A binder for this site on arsenate reductase from Micrococcales has to cover nonpolar surface while accommodating the negative charges beside it. A loop mixes acidic side chains with a phenylalanine, a proline and a tryptophan, and the adjoining helix presents glycines that leave its backbone exposed.

Target sequence: MTTAAAITKPTVLFICQHNAGRSQLGAHLLDVVAPGEFVSTSAGLKPAAEINPVVAESLHELGVDTSAARPRLVTEDDLADADVVVVMKPGLALPGPVAGRLVEWEFPNPEEWDLDGVRGMRDAVAAQVRELAADLTAAR

Starting minibinder, 84 residues: HPLEREVARLLRRLLRLRRRYPREWNPTFRWFLRRFMRKRAKVRRRARAGELTPEELADELDELIAYLPFIIRQFAGYIRRVHQ

Predicted complex (target, then binder):
């Protein structure tokens, strides 16, 4: 059976304030825990110039290539097009409505954290993302 | 300030949990709590120095609060896994 739903991967959009830490972890780790199953992307409300280098280093330890990671501004089209929007902190002032499923997580900003702290957050986000991936797969 | 009361409530909950499970309180949780304490101290210093508007103080407290549910969630999860 070849329906559009059968060949279309769900898009999962991770959002935090700067798209430099939390949402970069979410998006990259979803690809690690569920390779090829989702279109994983991220954005921010006030994007930074670059991915947090300590966050990038923590991902490199898992073999994740972050050289293409570019913080970017979240748009109304992003929110309309995503099947799942994951906010990494409650209360973010999104630029428009979420058409798909909204998931609210709560992670602190890892800005100024050293690698030990970021590793702890990375592992916590990986666990949460693994649970999300399982939930999304079961719902299909 | 209502947000400071919420920080105090959550911190008491975390410290009660730590007191009950001291062996499970490992370097990772110590690091997170230390980081929270440093951030809280910085926010309090800036507030005393008049460096924060009321809106900026509320934003800083909101960011500070996010640490505590995260630490509690991670610590409680670890306790559960060890005691299975």
């Amino acid at each position: 059976m070849t329906t559009a739903a059968a060949i279309t991967k769900p898009t999962v959009l991770f959002i935090c304030q700067h798209n430099a830490g939390r949402s970069q972890l979410g998006a990259h780790l979803l690809d690690v825990v569920a390779p090829g199953e989702f279109v994983s992307t991220s954005a921010g409300l006030k994007p930074a110039a670059e991915i947090n280098p300590v966050v990038a280093e923590s991902l490199h330890e898992l073999g994740v290539d972050t050289s293409a990671a570019r913080p970017r501004l979240v748009t109304e089209d992003d929110l309309a097009d995503a099947d799942v929007v994951v906010v990494m902190k409650p209360g973010l002032a999104l630029p428009g409505p979420v058409a798909g499923r909204l998931v609210e997580w709560e992670f602190p900003n890892p800005e100024e954290w050293d690698l030990d702290g970021v590793r702890g957050m990375r592992d916590a986000v990986a666990a949460q993302v693994r649970e999300l991936a399982a939930d999304l797969t079961a719902a299909r | 300030h209502p947000l400071e009361r919420e920080v105090a409530r959550l911190l008491r909950r975390l410290l009660r949990l730590r007191r009950r499970y001291p062996r499970e309180w490992n370097p990772t949780f110590r690091w997170f709590l230390r980081r929270f304490m440093r951030k809280r101290a910085k926010v309090r210093r800036r507030a005393r120095a008049g460096e924060l508007t009321p809106e900026e103080l509320a934003d800083e407290l909101d960011e500070l609060i996010a640490y505590l549910p995260f630490i509690i969630r991670q610590f409680a999860g670890y306790i559960r896994r060890v005691h299975q």

All structures here are computed, and calculation, not measurement, decides whether binding goes up, goes down or holds. Each candidate is made from the best design so far, the incumbent, and compared with it.

The first candidate carries Y67I, and computed binding goes down sharply. In the binder's third helix, Y67 lies against the target's P108 and W113 and hydrogen-bonds to the latter. Isoleucine only grazes P108, and the binder's D62 and E63 lose hold of target K89. In this setting, the shorter side chain seems unable to span the loop.

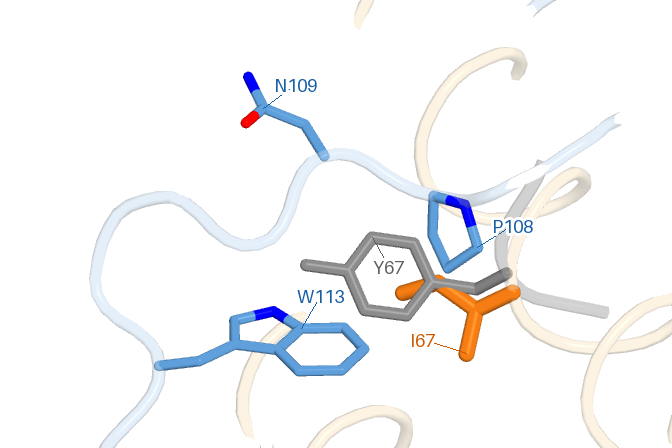
Y67I beside target P108 and W113, with the old side chain gray, the new one orange and target residues blue. These views use one predicted model apiece and draw its polar contacts as dashes; the discussion ignores those that don't recur across predictions.

With F32N, in the second helix, computed binding falls steeply. The phenylalanine rests on target W113 and G120, whereas asparagine finds no lasting partner, and binder W31 loses its hydrogen bond to target D114. A small amide is probably a poor cover for this nonpolar patch.

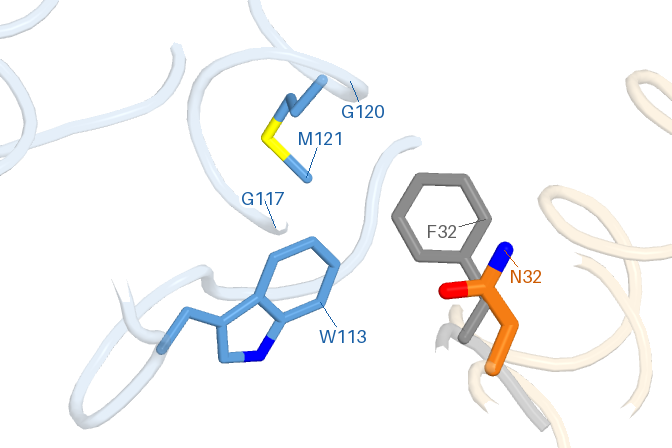
F32N near target W113, G117 and G120.

Pairing W31N with A66N sends computed binding far down. Binder W31 ordinarily touches target W113, D114 and G117, while A66 meets target P108. The candidate cannot be placed reliably on the target, and the loss cannot be divided between its mutations.

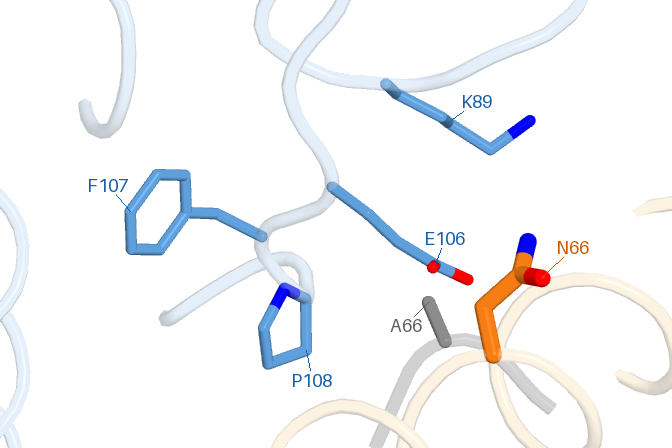
A66N near target E106, F107 and P108.

F70I lowers computed binding greatly. The incumbent's ring reaches from the third helix to target F107, P108 and A124, joining loop to helix. No dependable binding mode emerges for isoleucine, which may lack the necessary reach.

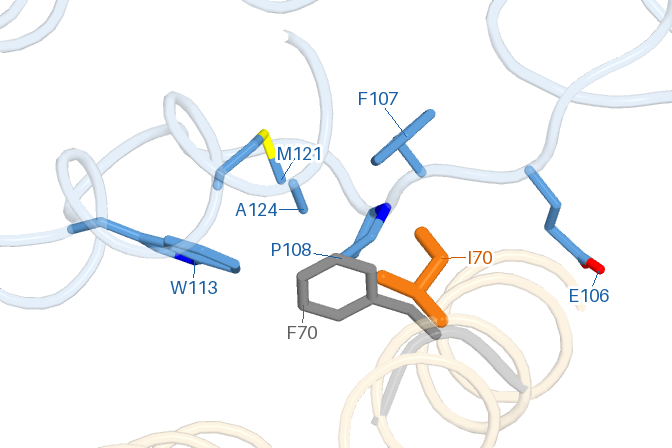
F70I overlaid on the incumbent's pose, with target F107, P108 and A124.

The next candidate combines F32M and Q74R, and computed binding drops a long way. It replaces both the ring on target W113 and G120 and the glutamine against target A124. Its placement is uncertain, so contacts cannot show which mutation does the harm.

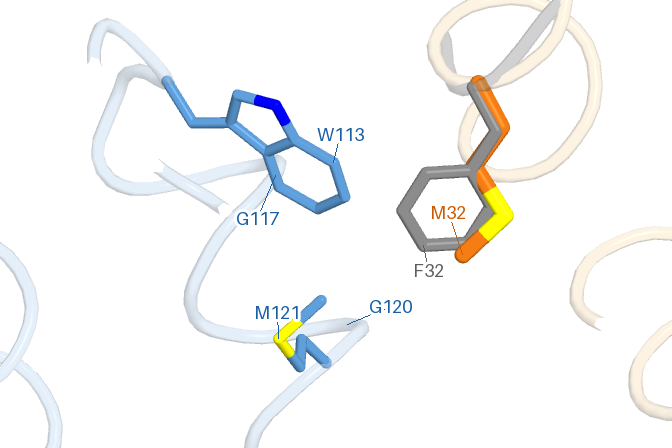
F32M overlaid on the incumbent's pose, with target W113 and G120.

Under W31A, computed binding goes down. Alanine keeps none of the indole's contacts with target W113, D114 and G117. Its second-helix neighbours also adjust: F32 leaves target G120, and R35 switches its salt bridge from target E112 to D114. The tryptophan appears to help seat this helix in the starting arrangement.

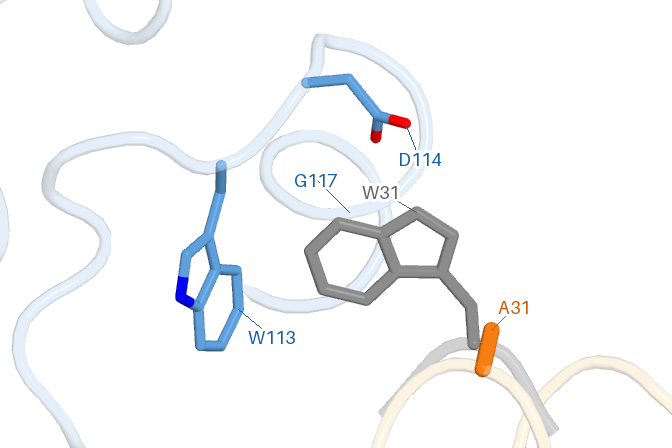
W31A beside target W113, D114 and G117.

D62E together with Y67L leaves computed binding about level, and the incumbent stays. Leucine still covers target P108 and W113, without tyrosine's hydrogen bond. Binder positions 62 and 63 disengage from target K89, and R35 from target E112. This suggests that nonpolar contact at position 67 matters more than these polar links.

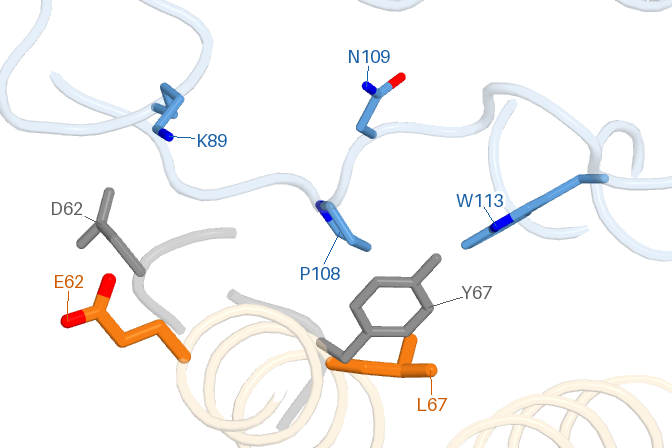
Y67L and D62E with target K89, P108 and W113.

W31H takes computed binding down sharply. Histidine is aromatic and can donate a hydrogen bond, yet the candidate has no trustworthy placement. Those properties alone apparently cannot replace tryptophan's fit against target W113, D114 and G117.

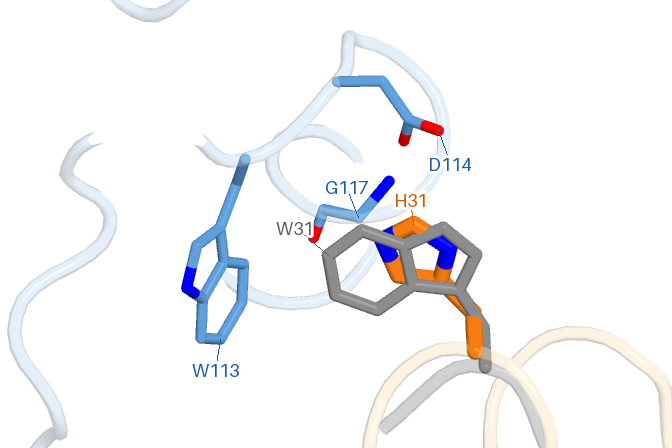
W31H near target W113, D114 and G117.

With W31L, computed binding again falls far. Leucine offers nonpolar bulk but no side-chain hydrogen bond for target D114, and the modelled complex is unreliable. The contacts do not explain why leucine and histidine fare worse than alanine.

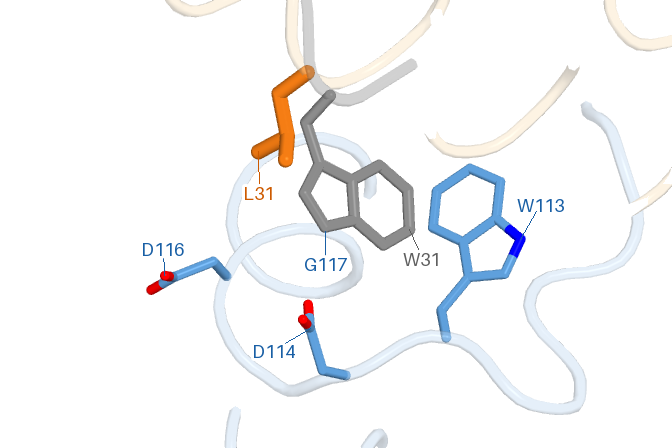
W31L near target W113, D114, D116 and G117.

Combining F70A and R73L brings a large drop in computed binding. The mutations remove the ring against target F107, P108 and A124, and the arginine that hydrogen-bonds to the backbone of target E106. No clear pose remains. F70I suggests that losing the ring could suffice, but neither mutation is isolated here.

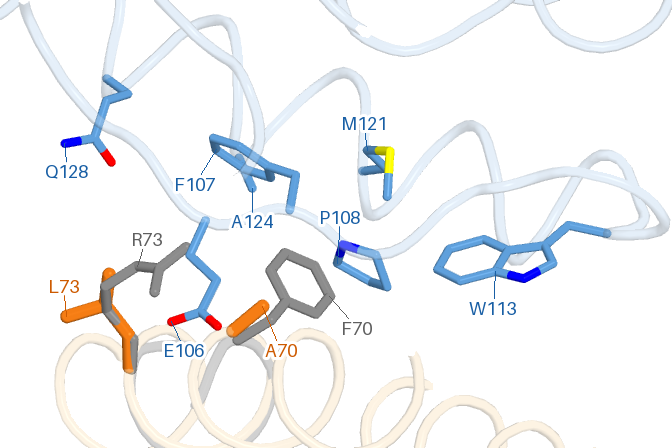
F70A and R73L overlaid on the incumbent's pose, with target E106, F107, P108 and A124.

Y67N drives computed binding steeply down. The candidate's placement is doubtful, but the result fits the idea that target P108 and W113 need a nonpolar partner, which a short amide would not supply.

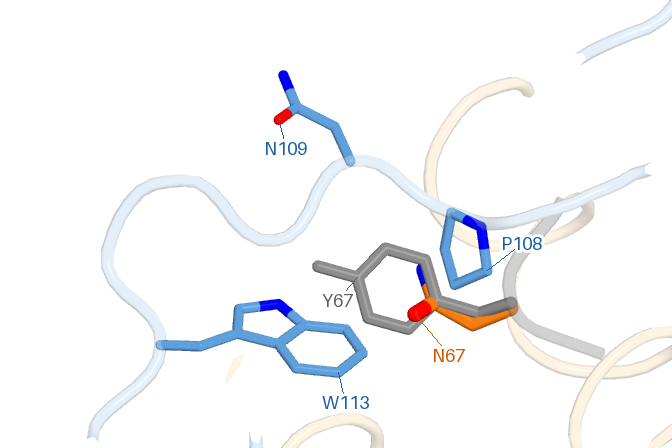
Y67N near target P108, N109 and W113.

With R35N, computed binding goes up, and this candidate becomes the incumbent. On the second helix, arginine pairs with target E112 and leans on W113. Asparagine gives up the salt bridge but both touches W113 and hydrogen-bonds to it. Binder Y67 loses its own hydrogen bond to W113, while D62's salt bridge and E63's packing with target K89 disappear. A short polar group may suit the edge of the loop better than a long, flexible charged one.

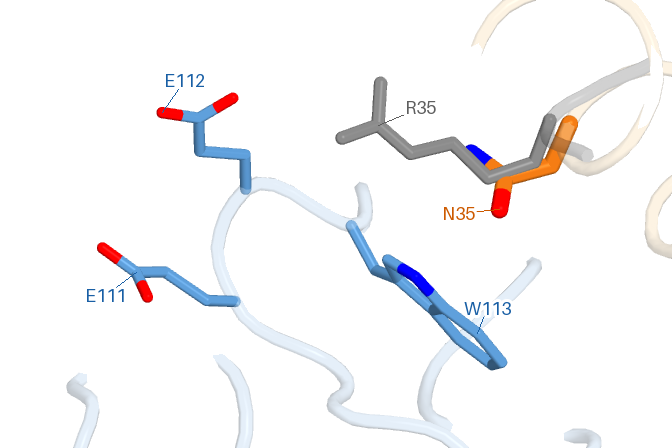
R35N beside target E112 and W113.

F32Y, made on this new incumbent, cuts computed binding severely. Tyrosine stays on target W113 and hydrogen-bonds to the backbone at G117 and M121, but loses G120. Binder F70 and Q74 both leave target A124. Making room for the hydroxyl seems to cost more in packing than the new bonds repay.

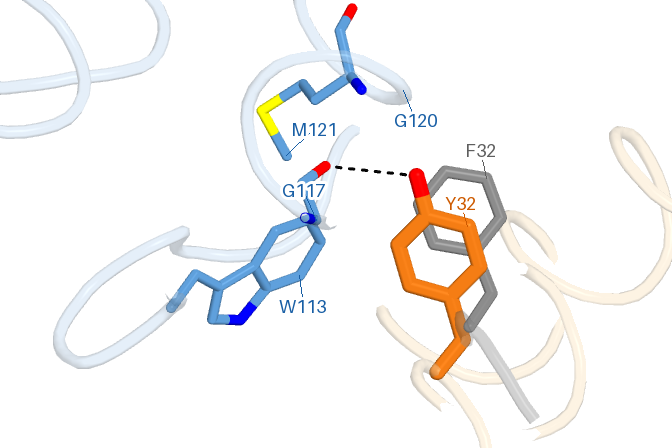
F32Y among target W113, G117, G120 and M121.

F70Y also sends computed binding far down. The ring retains target F107 and P108, adds W113 and hydrogen-bonds to the backbone of M121, but no longer meets A124. The binder shifts, and despite new contacts elsewhere, F32 comes off target G120 and R73 loses a salt bridge to target E106. Again, an added hydroxyl appears to disturb a close fit.

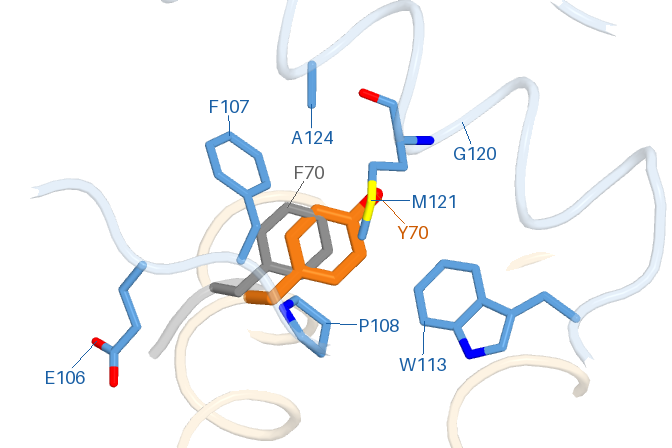
F70Y among target F107, P108, W113, M121 and A124.

The next candidate carries Y67I, now alongside N35, and computed binding goes up sharply, making it the incumbent. Isoleucine here holds both target P108 and W113, as tyrosine does. Binder W31 moves from target W113 and D114 to D116, and binder R34 gains salt bridges to D114 and D116. Only R35N distinguishes this candidate from the first, so position 35 changes the effect of the mutation. Perhaps, with tyrosine's hydrogen bond already gone, a smaller side chain lets the second helix settle against the acidic residues.

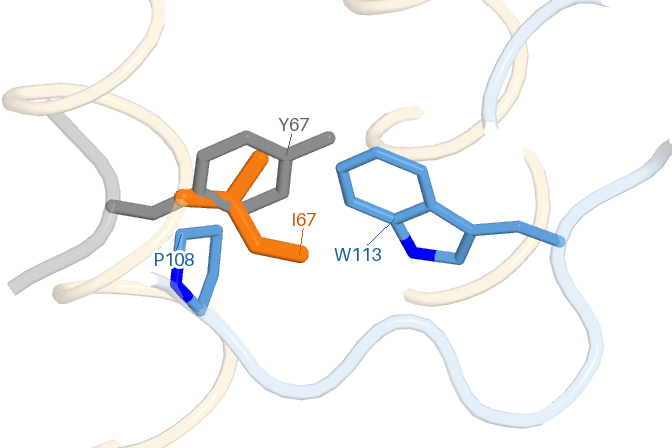
Y67I beside target P108 and W113.

W31A joined with P69R raises computed binding, and both are carried forward. Alanine keeps the contact with target D116, the only one tryptophan still makes, which may be why the indole is now dispensable. In the third helix, R69 just brushes target E106, where proline has no steady contact. Binder F32 gains target G117, and E63 meets target N109 and hydrogen-bonds to its backbone. Neither mutation can be credited alone.

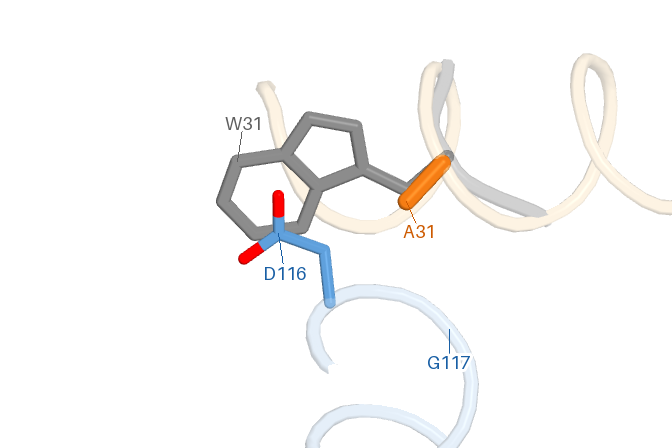
W31A beside target D116 and G117.

With F32V, computed binding goes down. Phenylalanine covers target W113, G117 and G120, but valine reaches only W113. Nonpolar character seems insufficient without a side chain long and flat enough to lie over the glycines.

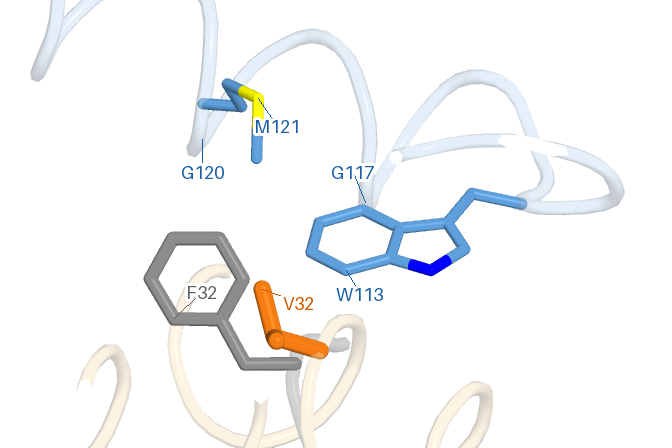
F32V near target W113, G117 and G120.

The best design overall carries W31A, R35N, Y67I and P69R. Its computed binding is far above that of the start, and its interface is predicted with confidence.

Final sequence: HPLEREVARLLRRLLRLRRRYPREWNPTFRAFLRNFMRKRAKVRRRARAGELTPEELADELDELIAILRFIIRQFAGYIRRVHQ

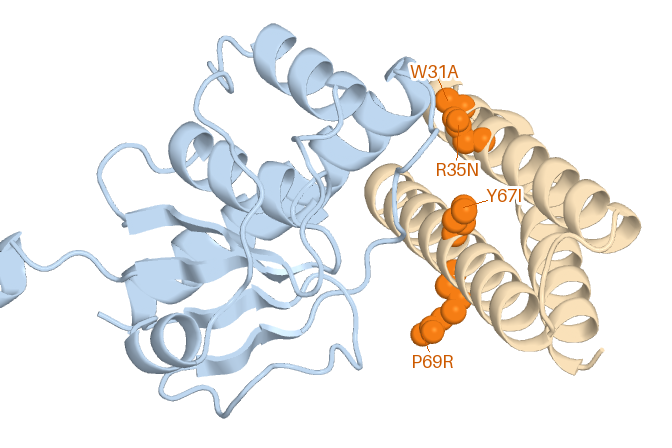
The whole final complex, with the target pale blue, the binder pale orange and the side chains that differ from the start as orange spheres.

The predictions favor a nonpolar core around the target's W113 and P108. Binder F32 covers the glycines of the target helix, and F70 links the loop to target A124. Both positions prefer phenylalanine: every candidate with a smaller, nonaromatic or hydroxyl-bearing replacement loses computed binding. Position 67 needs a nonpolar side chain that reaches both P108 and W113, and isoleucine serves best when position 35 is a short, hydrogen-bonding asparagine.

Around this core, the favored design meets the acidic rim with positive charge. Binder R34 pairs with target D114 and D116, R38 with D114, K42 with E112 and R73 with E106, although none of these is tested alone. Contacts with target K89 appear expendable. Position 31 prefers tryptophan while it lies on target W113, but accepts alanine, alongside P69R, once it faces D116. The predictions argue against trading core packing for extra hydrogen bonds, and against assuming that a mutation keeps its effect after its neighbours change.